# Nanobody variants against an Exiguobacterium Gcp-like protein

The target is a Gcp-like domain-containing protein from Exiguobacterium.

Target sequence: MKQLMIDTATTRLSVALSEHGQIQAEATVMVSKNHAVTLMPMIEQLMNAVKWTPTELERIVVTTGPGSYTGIRIGVTTAKTLAYTLQLPLVGVSALHLMAAAPNTELPVVALIDARRGNAYIGHYQQNEAVTPDRHASVAAWLEANITGPFVVVGDVEPFRDVLASYDYTEAPAAHSYGRASDLVALGDVTDDVHAFEPEYLRLAEAEAKWLEGQNNG

Starting nanobody, numbered sequentially along its chain: EVQVVESGGGLVQPGGSLRLSCAASGFSLSFSNVNLGWYRQAPGNQHERVAIIAALNFAYYPDSVKGRFTISRDNAKNTGYLQMNSLKSEDTAVYYCATVIFPDQYNEDTYWGQGTQVTVSS

The predicted pose of the binder on its target:
């Protein structure tokens, strides 16, 4: 199965291509100033590099948040547009889930996106499966309620170092401290995110229904 | 509000060519992020999608028109085009331009033009 994976939830812009679960090409811009003008050229360059035509794609995987509102909107809108054009399934993946995949560890992973005042969006995953649901919560209260042993932390660690200090945690190495679109390969198969698209015939029926409504209102 | 207007239809002989235009306006998004499609409907038939283009040159065609029809866009003018070559009598239909936009991760909006007649006849 040939797939396109997209992450735009942060200042990073990441794209990957896979075939049969094997990464064929990937690129990440660590600080993208404008995802809107960078994303499609990057997809096109990767497709050209592996000699794929758009019609050879069979699935698209995209991160849906939490994260930058504008960044998420650009990535999801582009992914939906491509999936609609190419008549492909689209799978949405939590940005917290993606971040938690980066350390590649057997330990539980806690992913943090700072939400100010001691709060965060918190992901809790082990071996790419949710241990507890994604939450917006006080980090102190959440750790006390949910942590019973060693874990790896990823994401916005600095605001929470004092809270984390009494726990048996490890920070991911810098090279594995952020999610890449290539990590979406495995997550696309195990996620049940609700952002999957309808089959082609249903989209044509919707367009036809809207067209018929316009004709009858005249 | 989003508006879509087609033009360029007409009468043409078999083997001839026409170029349809789709002028679009009222988007809060860049036109490069708009999904643009051409559809046709002949009397007594269901409508059929004959071309669709997404941002940055990804285009799709059914076998019935592949190699004869080409969709393109000019993002500076917010205009899409359908170049129709080697026209056949079976291509006689009303041609519609439609846009599909995704304003956010949960929503989809589709906007249709009024249609333009293409008649392929001796």
């Amino acid at each position: 199965m040939k797939q396109l994976m997209i992450d735009t939830a942060t200042t990073r812009l990441s794209v990957a291509l896979s075939e049969h679960g094997q990464i064929q090409a990937e690129a990440t811009v660590m600080v993208s100033k404008n995802h809107a003008v960078t994303l499609m050229p990057m997809i096109e360059q990767l497709m050209n590099a592996v000699k794929w035509t758009p019609t050879e794609l069979e699935r698209i995987v995209v991160t849906t948040g939490p994260g930058s509102y504008t960044g998420i909107r650009i990535g999801v809108t582009t992914a939906k547009t491509l999936a609609y054009t190419l008549q492909l399934p689209l799978v949405g993946v939590s940005a917290l889930h993606l971040m938690a995949a980066a350390p590649n560890t057997e330990l539980p992973v806690v992913a943090l996106i700072d939400a100010r005042r001691g709060n965060a969006y918190i992901g809790h995953y082990q071996q790419n499966e949710a241990v507890t649901p994604d939450r917006h919560a006080s980090v102190a209260a959440w750790l006390e309620a949910n942590i019973t042993g060693p874990f790896v932390v990823v994401g916005d660690v600095e605001p929470f170092r004092d809270v984390l200090a009494s726990y048996d945690y490890t920070e991911a190495p810098a090279a594995h401290s952020y999610g890449r679109a290539s990590d979406l390969v495995a997550l696309g198969d195990v996620t049940d995110d609700v952002h999957a698209f309808e089959p082609e015939y249903l989209r044509l029926a919707e367009a036809e229904a809207k067209w018929l409504e316009g004709q009858n209102n005249g | 509000e989003v508006q879509v207007v087609e033009s360029g239809g007409g009468l043409v002989q078999p083997g001839g060519s026409l170029r349809l235009s789709c002028a679009a306006s009222g988007f809060s998004l860049s036109f490069s992020n708009v999904n643009l499609g051409w559809y046709r409907q002949a009397p007594g038939n269901q409508h059929e999608r004959v071309a669709i283009i997404a941002a940055l040159n990804f285009a799709y065609y059914p076998d019935s028109v592949k190699g004869r029809f080409t969709i393109s866009r000019d993002n500076a003018k917010n205009t899409g085009y359908l170049q129709m070559n080697s026209l056949k009598s079976e291509d006689t239909a009303v041609y519609y331009c439609a846009t599909v936009i995704f304003p956010d991760q949960y929503n989809e909006d589709t906007y249709w033009g009024q249609g333009t007649q293409v008649t392929v006849s001796s």

All structures and outcomes here are computed predictions, and none has been measured in an experiment.

## Trial 1: E108D

Problem: The binder's E108, in CDR3, forms a salt bridge with target R203. E108D keeps the charge on a shorter side chain. Is the variant predicted to retain less affinity than the starting design, our first incumbent?

Solution: Yes, it retains less in the prediction, and its position on the target is uncertain. Aspartate may be too short to reach the positive partner.

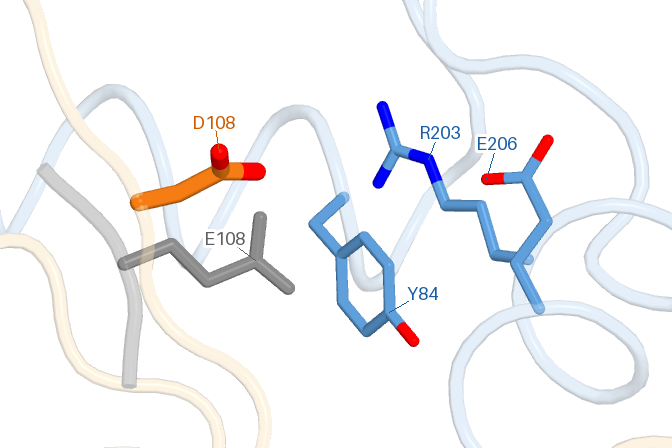
E108D near target Y84, R203 and E206, with the old side chain gray, the new one orange and target residues blue. Throughout, dashed lines are the polar contacts of just the one model drawn; the text goes by what most predictions agree on, which may be fewer bonds.

## Trial 2: Y106Q

Problem: Y106, in the binder's CDR3, only grazes target K80. Y106Q trades its ring for a flexible amide. Is the variant expected to bind more tightly than the incumbent?

Solution: No, it is expected to bind less tightly, and no reliable pose emerges. Tyrosine's faint contact does not explain the loss.

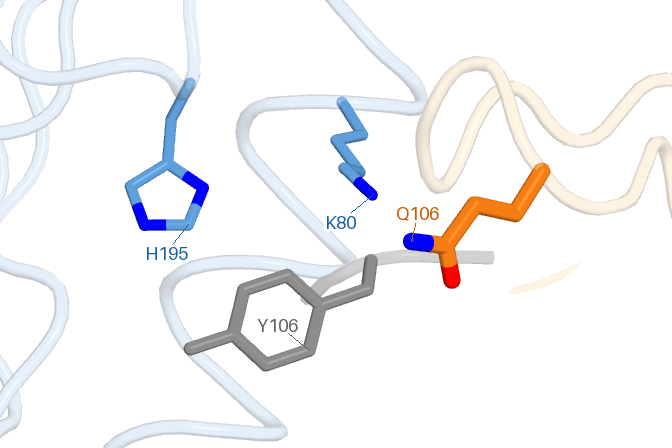
Y106Q laid onto the incumbent's pose, beside target K80 and H195.

## Trial 3: Y106W

Problem: Y106W puts a larger aromatic group at the same binder position, on the edge of target K80. Is this variant modelled as worse at binding than the incumbent?

Solution: Yes, it is modelled as worse, with no dependable placement. An aromatic ring alone is apparently not enough to stand in for tyrosine.

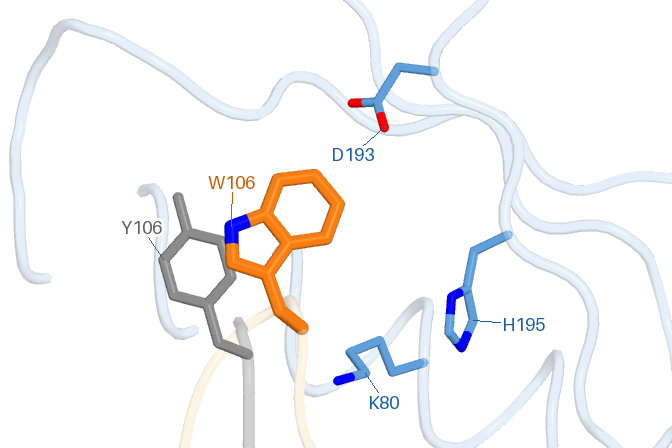
Y106W with target K80, D193 and H195.

## Trial 4: F102L

Problem: The binder's F102, in CDR3, nestles against target T77, K80, T81, Y84 and F197, and its backbone hydrogen-bonds to T77. Does the smaller, still hydrophobic F102L retain less predicted affinity than the incumbent?

Solution: Yes, predicted affinity falls, and the binding geometry is unclear. Leucine probably cannot cover this helical surface as a broad, flat ring does.

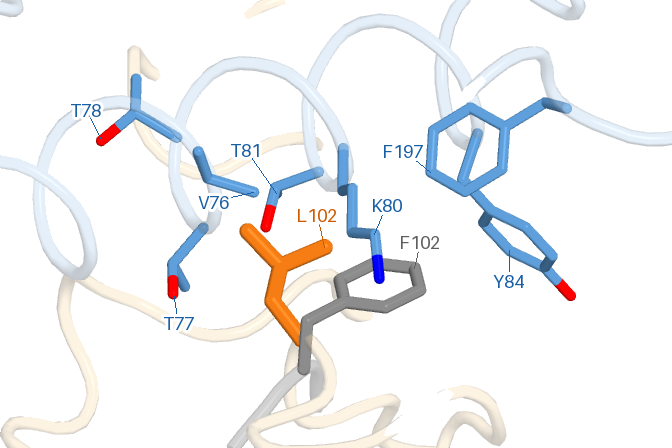
F102L laid onto the incumbent's pose, among target T77, K80, T81, Y84 and F197.

## Trial 5: P103E

Problem: Next along CDR3, P103 hydrogen-bonds through its backbone to target R73. P103E swaps a rigid residue for a flexible, acidic one. Is it predicted to bind more tightly than the incumbent?

Solution: No, predicted binding is about the same, so the incumbent stays. The pose is too uncertain to show whether glutamate pairs with target R73, but the tie suggests that proline is dispensable.

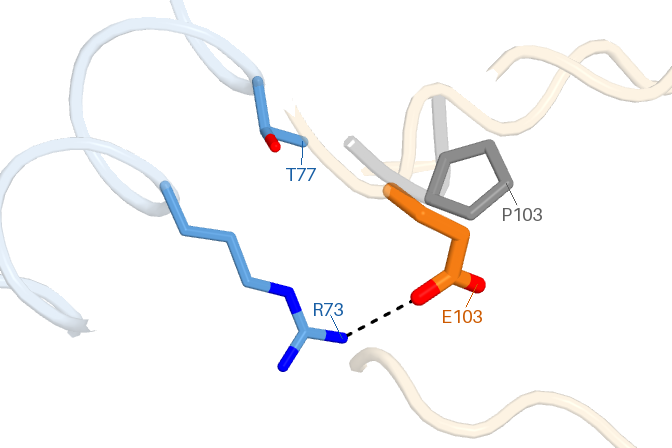
P103E beside target R73 and T77.

## Trial 6: Y106S

Problem: Y106S replaces the CDR3 tyrosine that brushes target K80 with a small side chain that still carries a hydroxyl. Is its computed binding worse than the incumbent's?

Solution: Yes, computed binding is worse, without a trustworthy pose. Glutamine, tryptophan and serine all fall short, so tyrosine may help shape the loop in a way its target contacts do not reveal.

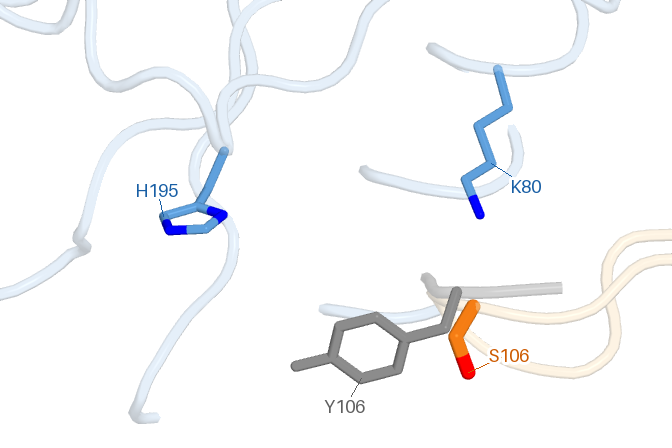
Y106S with target K80 and H195.

## Trial 7: A59T, Y60N and P103I

Problem: In the binder's CDR2, A59 has no steady target contact, and Y60 skims target T55, T85 and Q87. In CDR3, the P103 backbone bonds to target R73. With A59T, Y60N and P103I together, is less affinity predicted than for the incumbent?

Solution: No, far more is predicted, and this variant becomes the incumbent. Binder N60 rests against target T85 and hydrogen-bonds to its backbone. Binder T59 just reaches target T85, while I103 lightly meets target R73 and T77.

Elsewhere, binder E108 gains a salt bridge with target K80, F102 loses its backbone bond to target T77, and Q105 leaves target V76. Asparagine's compact amide, well suited to bonding with an exposed backbone, is a plausible contributor, but no single replacement can take the credit.

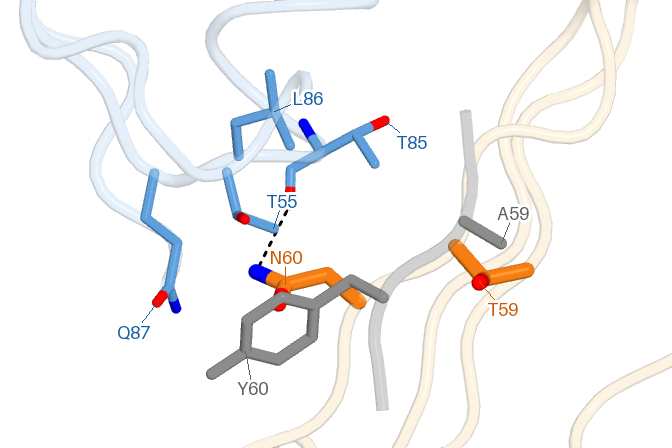
Y60N and A59T near target T55, T85, L86 and Q87.

## Trial 8: Q105E

Problem: Binder Q105, in CDR3, now lies against target T64, hydrogen-bonds to target D193 and makes a backbone bond to target K80. Q105E turns its amide into an acid. Is tighter binding expected than with the incumbent?

Solution: No, far weaker binding is expected, and the complex has no convincing arrangement. A negative charge beside target D193 would likely turn a hydrogen bond into repulsion.

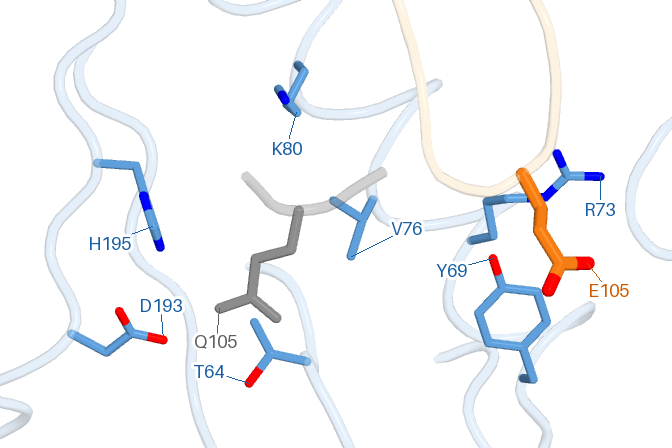
Q105E laid onto the incumbent's pose, with target residues including T64, K80 and D193.

## Trial 9: F102I

Problem: The incumbent's F102 presses against target T77, K80, T81 and Y84. F102I substitutes a side chain that branches close to the backbone. Is it predicted to be worse at binding?

Solution: Yes, far worse in the prediction, and its contacts cannot be assigned reliably. As with leucine, hydrophobicity without the ring's shape seems insufficient.

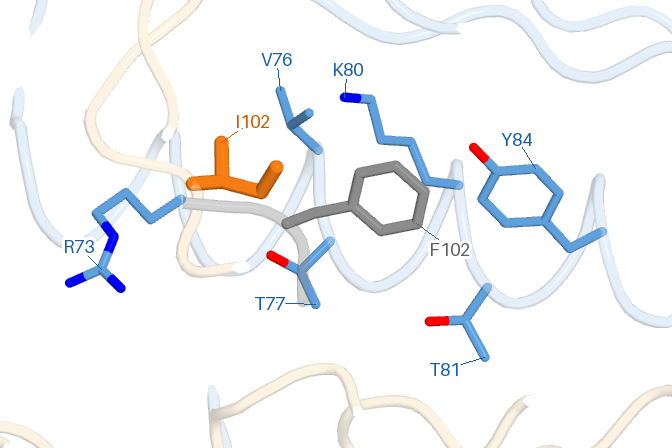
F102I among target R73, V76, T77, K80, T81 and Y84.

## Trial 10: F102Y

Problem: F102Y keeps the binder ring that covers target T77, K80, T81 and Y84, adding only a hydroxyl. Does it retain less modelled affinity than the incumbent?

Solution: Yes, modelled affinity is far lower, with the pose in doubt. The hydroxyl may crowd the site or be buried without a partner. Together with leucine and isoleucine, this points to a preference for a plain phenyl ring.

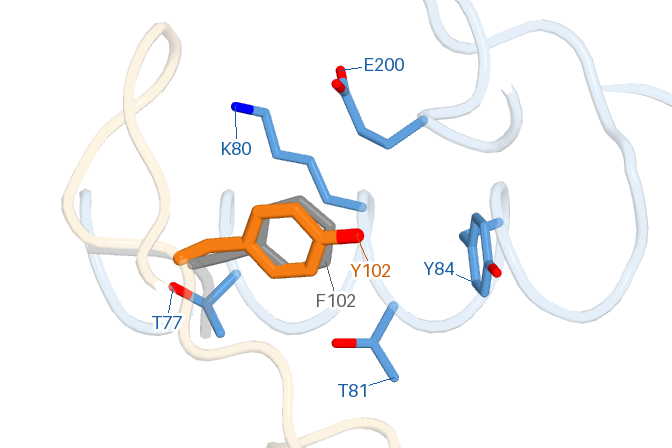
F102Y with target T77, K80, T81, Y84 and E200.

## Trial 11: F58M

Problem: The binder's F58, in CDR2, sits on a hydrophobic patch formed by target M40, P54 and L82. F58M offers a flexible nonpolar chain instead. Is it predicted to bind more tightly than the incumbent?

Solution: No, it is predicted to bind far less tightly, and no clear binding mode appears. Methionine probably fills the patch less well than a rigid ring, and it gives up more freedom when held still.

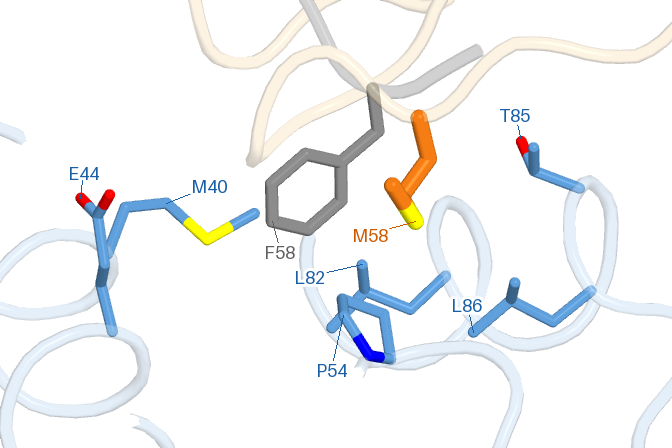
F58M near target M40, E44, P54, L82, T85 and L86.

## Trial 12: T110D

Problem: T110, late in the binder's CDR3, makes no consistent contact with the target. T110D introduces a negative charge there. Is computed binding worse than the incumbent's?

Solution: Yes, computed binding is far worse, and the placement is unreliable. Direct contacts offer no explanation. Repulsion from target E206 and E208 is one possibility, and a disturbed base of the loop is another.

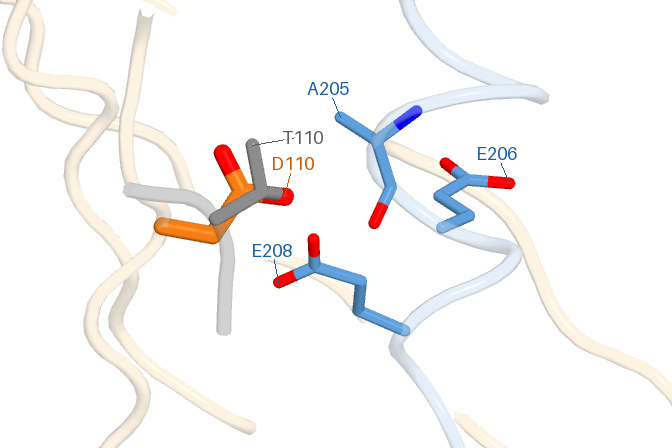
T110D with target A205, E206 and E208.

## Trial 13: I52V

Problem: I52, in the binder's CDR2, leans on target Y84 and T85. I52V trims it by one carbon. Is the variant expected to retain less affinity than the incumbent?

Solution: No, it is expected to hold more, and I52V is carried forward. Valine keeps the same partners, although binder Y96 loses contact with target W211. The contacts do not account for the gain; perhaps the smaller side chain fits more comfortably against the helix.

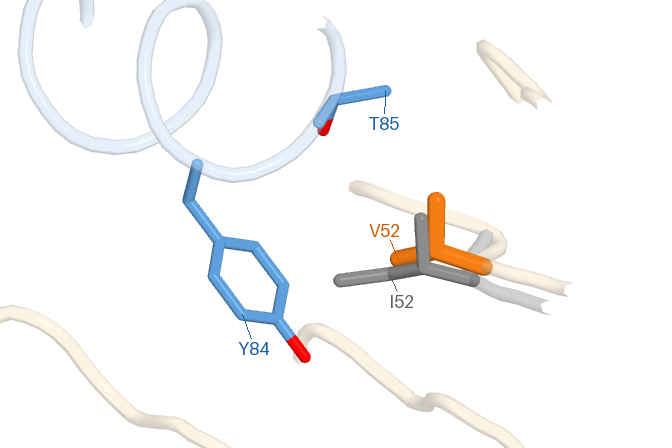
I52V beside target Y84 and T85.

## Trial 14: V52L, A54D and Y106L

Problem: Binder V52 meets target Y84 and T85, its CDR2 neighbor A54 meets target T85, and Y106 in CDR3 grazes target K80 and H195. Do V52L, A54D and Y106L together give tighter predicted binding than the incumbent?

Solution: No, predicted binding is far weaker, and the nanobody adopts a different pose. Its L52 and D54 only brush target L204, while L106 lies against target Y121 and H136, with a backbone bond to Y121. Added bulk and charge may dislodge CDR2 from target T85, but losing the tyrosine could also matter, and the effects cannot be separated.

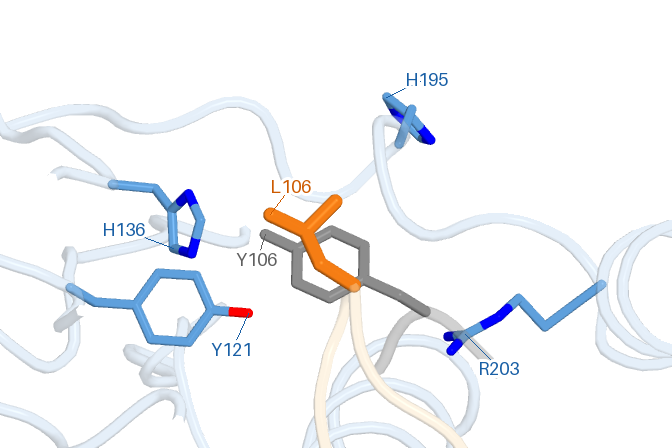
Y106L with target Y121, H136, H195 and R203.

## Trial 15: D104N

Problem: The binder's D104, in CDR3, makes a backbone hydrogen bond to target K80. D104N removes the charge while keeping a similar shape. Is it modelled as worse at binding than the incumbent?

Solution: Yes, it is modelled as worse. The backbone bond survives, but the pose shifts. Binder W112 gains contact with target A205, while binder H47 leaves target L204 and N107 loses its backbone bond to target K80. The negative charge may help orient the loop near the target's basic R73 and K80.

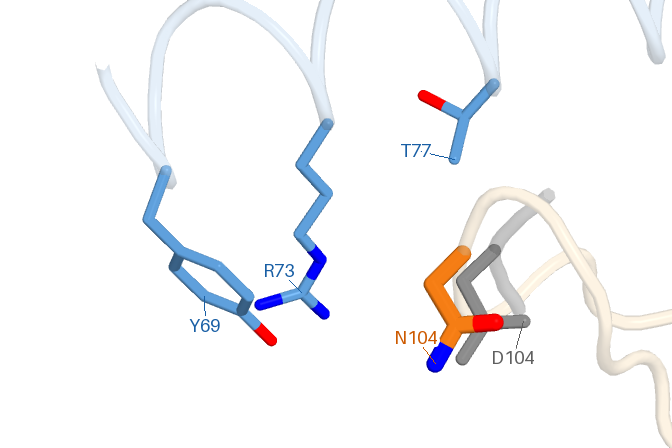
D104N near target Y69, R73 and T77.

## Trial 16: N35A

Problem: N35, in the binder's CDR1, rests against target Y84. N35A cuts its polar side chain back to a methyl group. Does the variant retain less predicted affinity than the incumbent?

Solution: No, it is predicted to hold far more and becomes the incumbent. Alanine still contacts target Y84, and the pose shifts. Binder S32 now sits against target T78, hydrogen-bonds to it and makes a backbone bond to target T81.

In exchange, binder H47 leaves target L204, N60 no longer lies against target T85, and N107 loses its backbone bond to target K80. Removing the amide probably lets CDR1 settle closer to the helix.

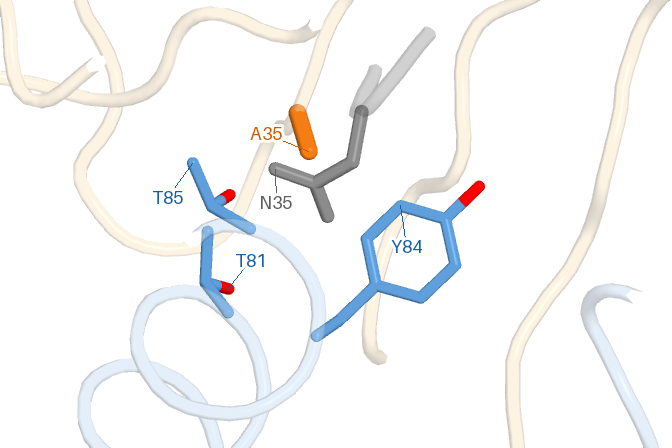
N35A with target T81, Y84 and T85.

## Trial 17: A54H, F58V and F102Y

Problem: Binder A54 touches target T85, F58 now spans target M40, M47, P54, L82 and L86, and F102 covers target T77, K80, T81 and Y84. Is a variant with A54H, F58V and F102Y expected to bind more tightly than the incumbent?

Solution: No, it is expected to bind far less tightly, with no well-defined pose. F102Y is costly alone in an earlier background, but a bulky histidine and a smaller valine could each add to the loss.

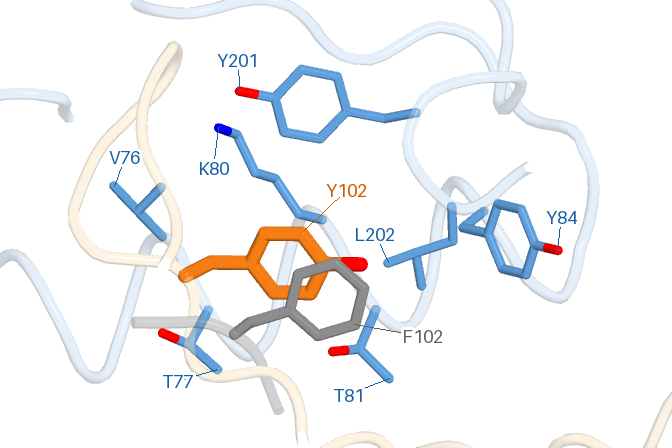
F102Y among target residues including T77, K80, T81, Y84 and Y201.

## Trial 18: F58V

Problem: F58V alone shrinks the CDR2 side chain that spans target M40, M47, P54, L82 and L86. Is predicted binding worse than the incumbent's?

Solution: Yes, it is predicted to be far worse. Valine contacts target P54, T85 and L86 but misses M40, M47 and L82. As the pose shifts, binder Q46, H47 and F102 pick up target Y201, L204 and F197 respectively, while binder S32 loses its hold on target T78 and T81. As with methionine, the likely problem is poorer coverage of a patch that suits a broad ring.

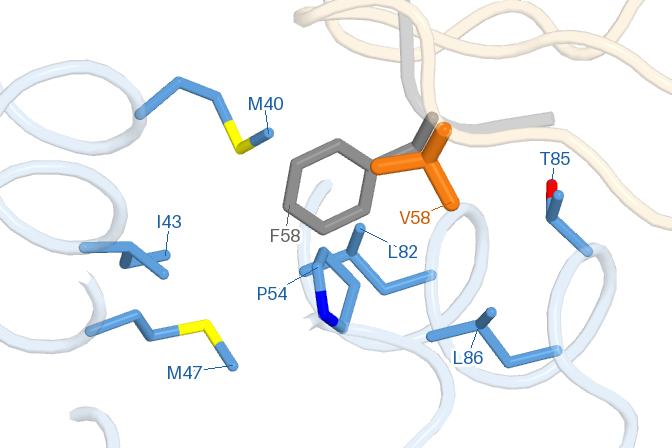
F58V with target M40, I43, M47, P54, L82, T85 and L86.

## The final design

The best design overall comes from trial 16 and carries N35A, I52V, A59T, Y60N and P103I. It is predicted to bind far better than the start, and its interface is modelled with confidence.

Final sequence: EVQVVESGGGLVQPGGSLRLSCAASGFSLSFSNVALGWYRQAPGNQHERVAVIAALNFTNYPDSVKGRFTISRDNAKNTGYLQMNSLKSEDTAVYYCATVIFIDQYNEDTYWGQGTQVTVSS

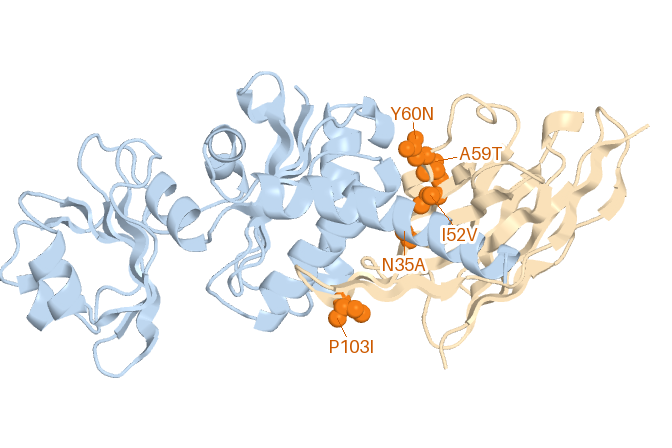
The whole final complex, with the target pale blue, the binder pale orange and side chains that differ from the start as orange spheres.

## What this target wants from a binder

The predictions favor a binder built around the target helix that carries T77, K80, T81, Y84 and T85. Phenylalanine at binder position 102 covers that helix, and phenylalanine at 58 fills the adjoining hydrophobic patch around target M40 and L82. Every alternative tried at either position lowers predicted affinity.

Facing target Y84 and T85, the predictions favor small nonpolar binder residues, as in A35, V52 and the retained A54. This close fit appears to let binder S32 bond to target T78 and T81. Binder N60 bonds to the target's T85 backbone and Q87, although its benefit is seen only together with T59 and I103.

In CDR3, the favored pattern is acidic D104, neutral Q105, tyrosine at 106 and a full-length glutamate at 108, which pairs with target K80. The binder's framework adds contacts that these trials do not vary, including Y39 with target Y84 and W112 with target E208, W211 and L212.

The predictions argue against replacing either key phenylalanine or the binder's Y106, adding an acid at 105 or 110, neutralizing 104 or shortening 108. Extra bulk or charge at binder positions 52 and 54 also looks unfavorable, though that evidence comes mainly from combined replacements.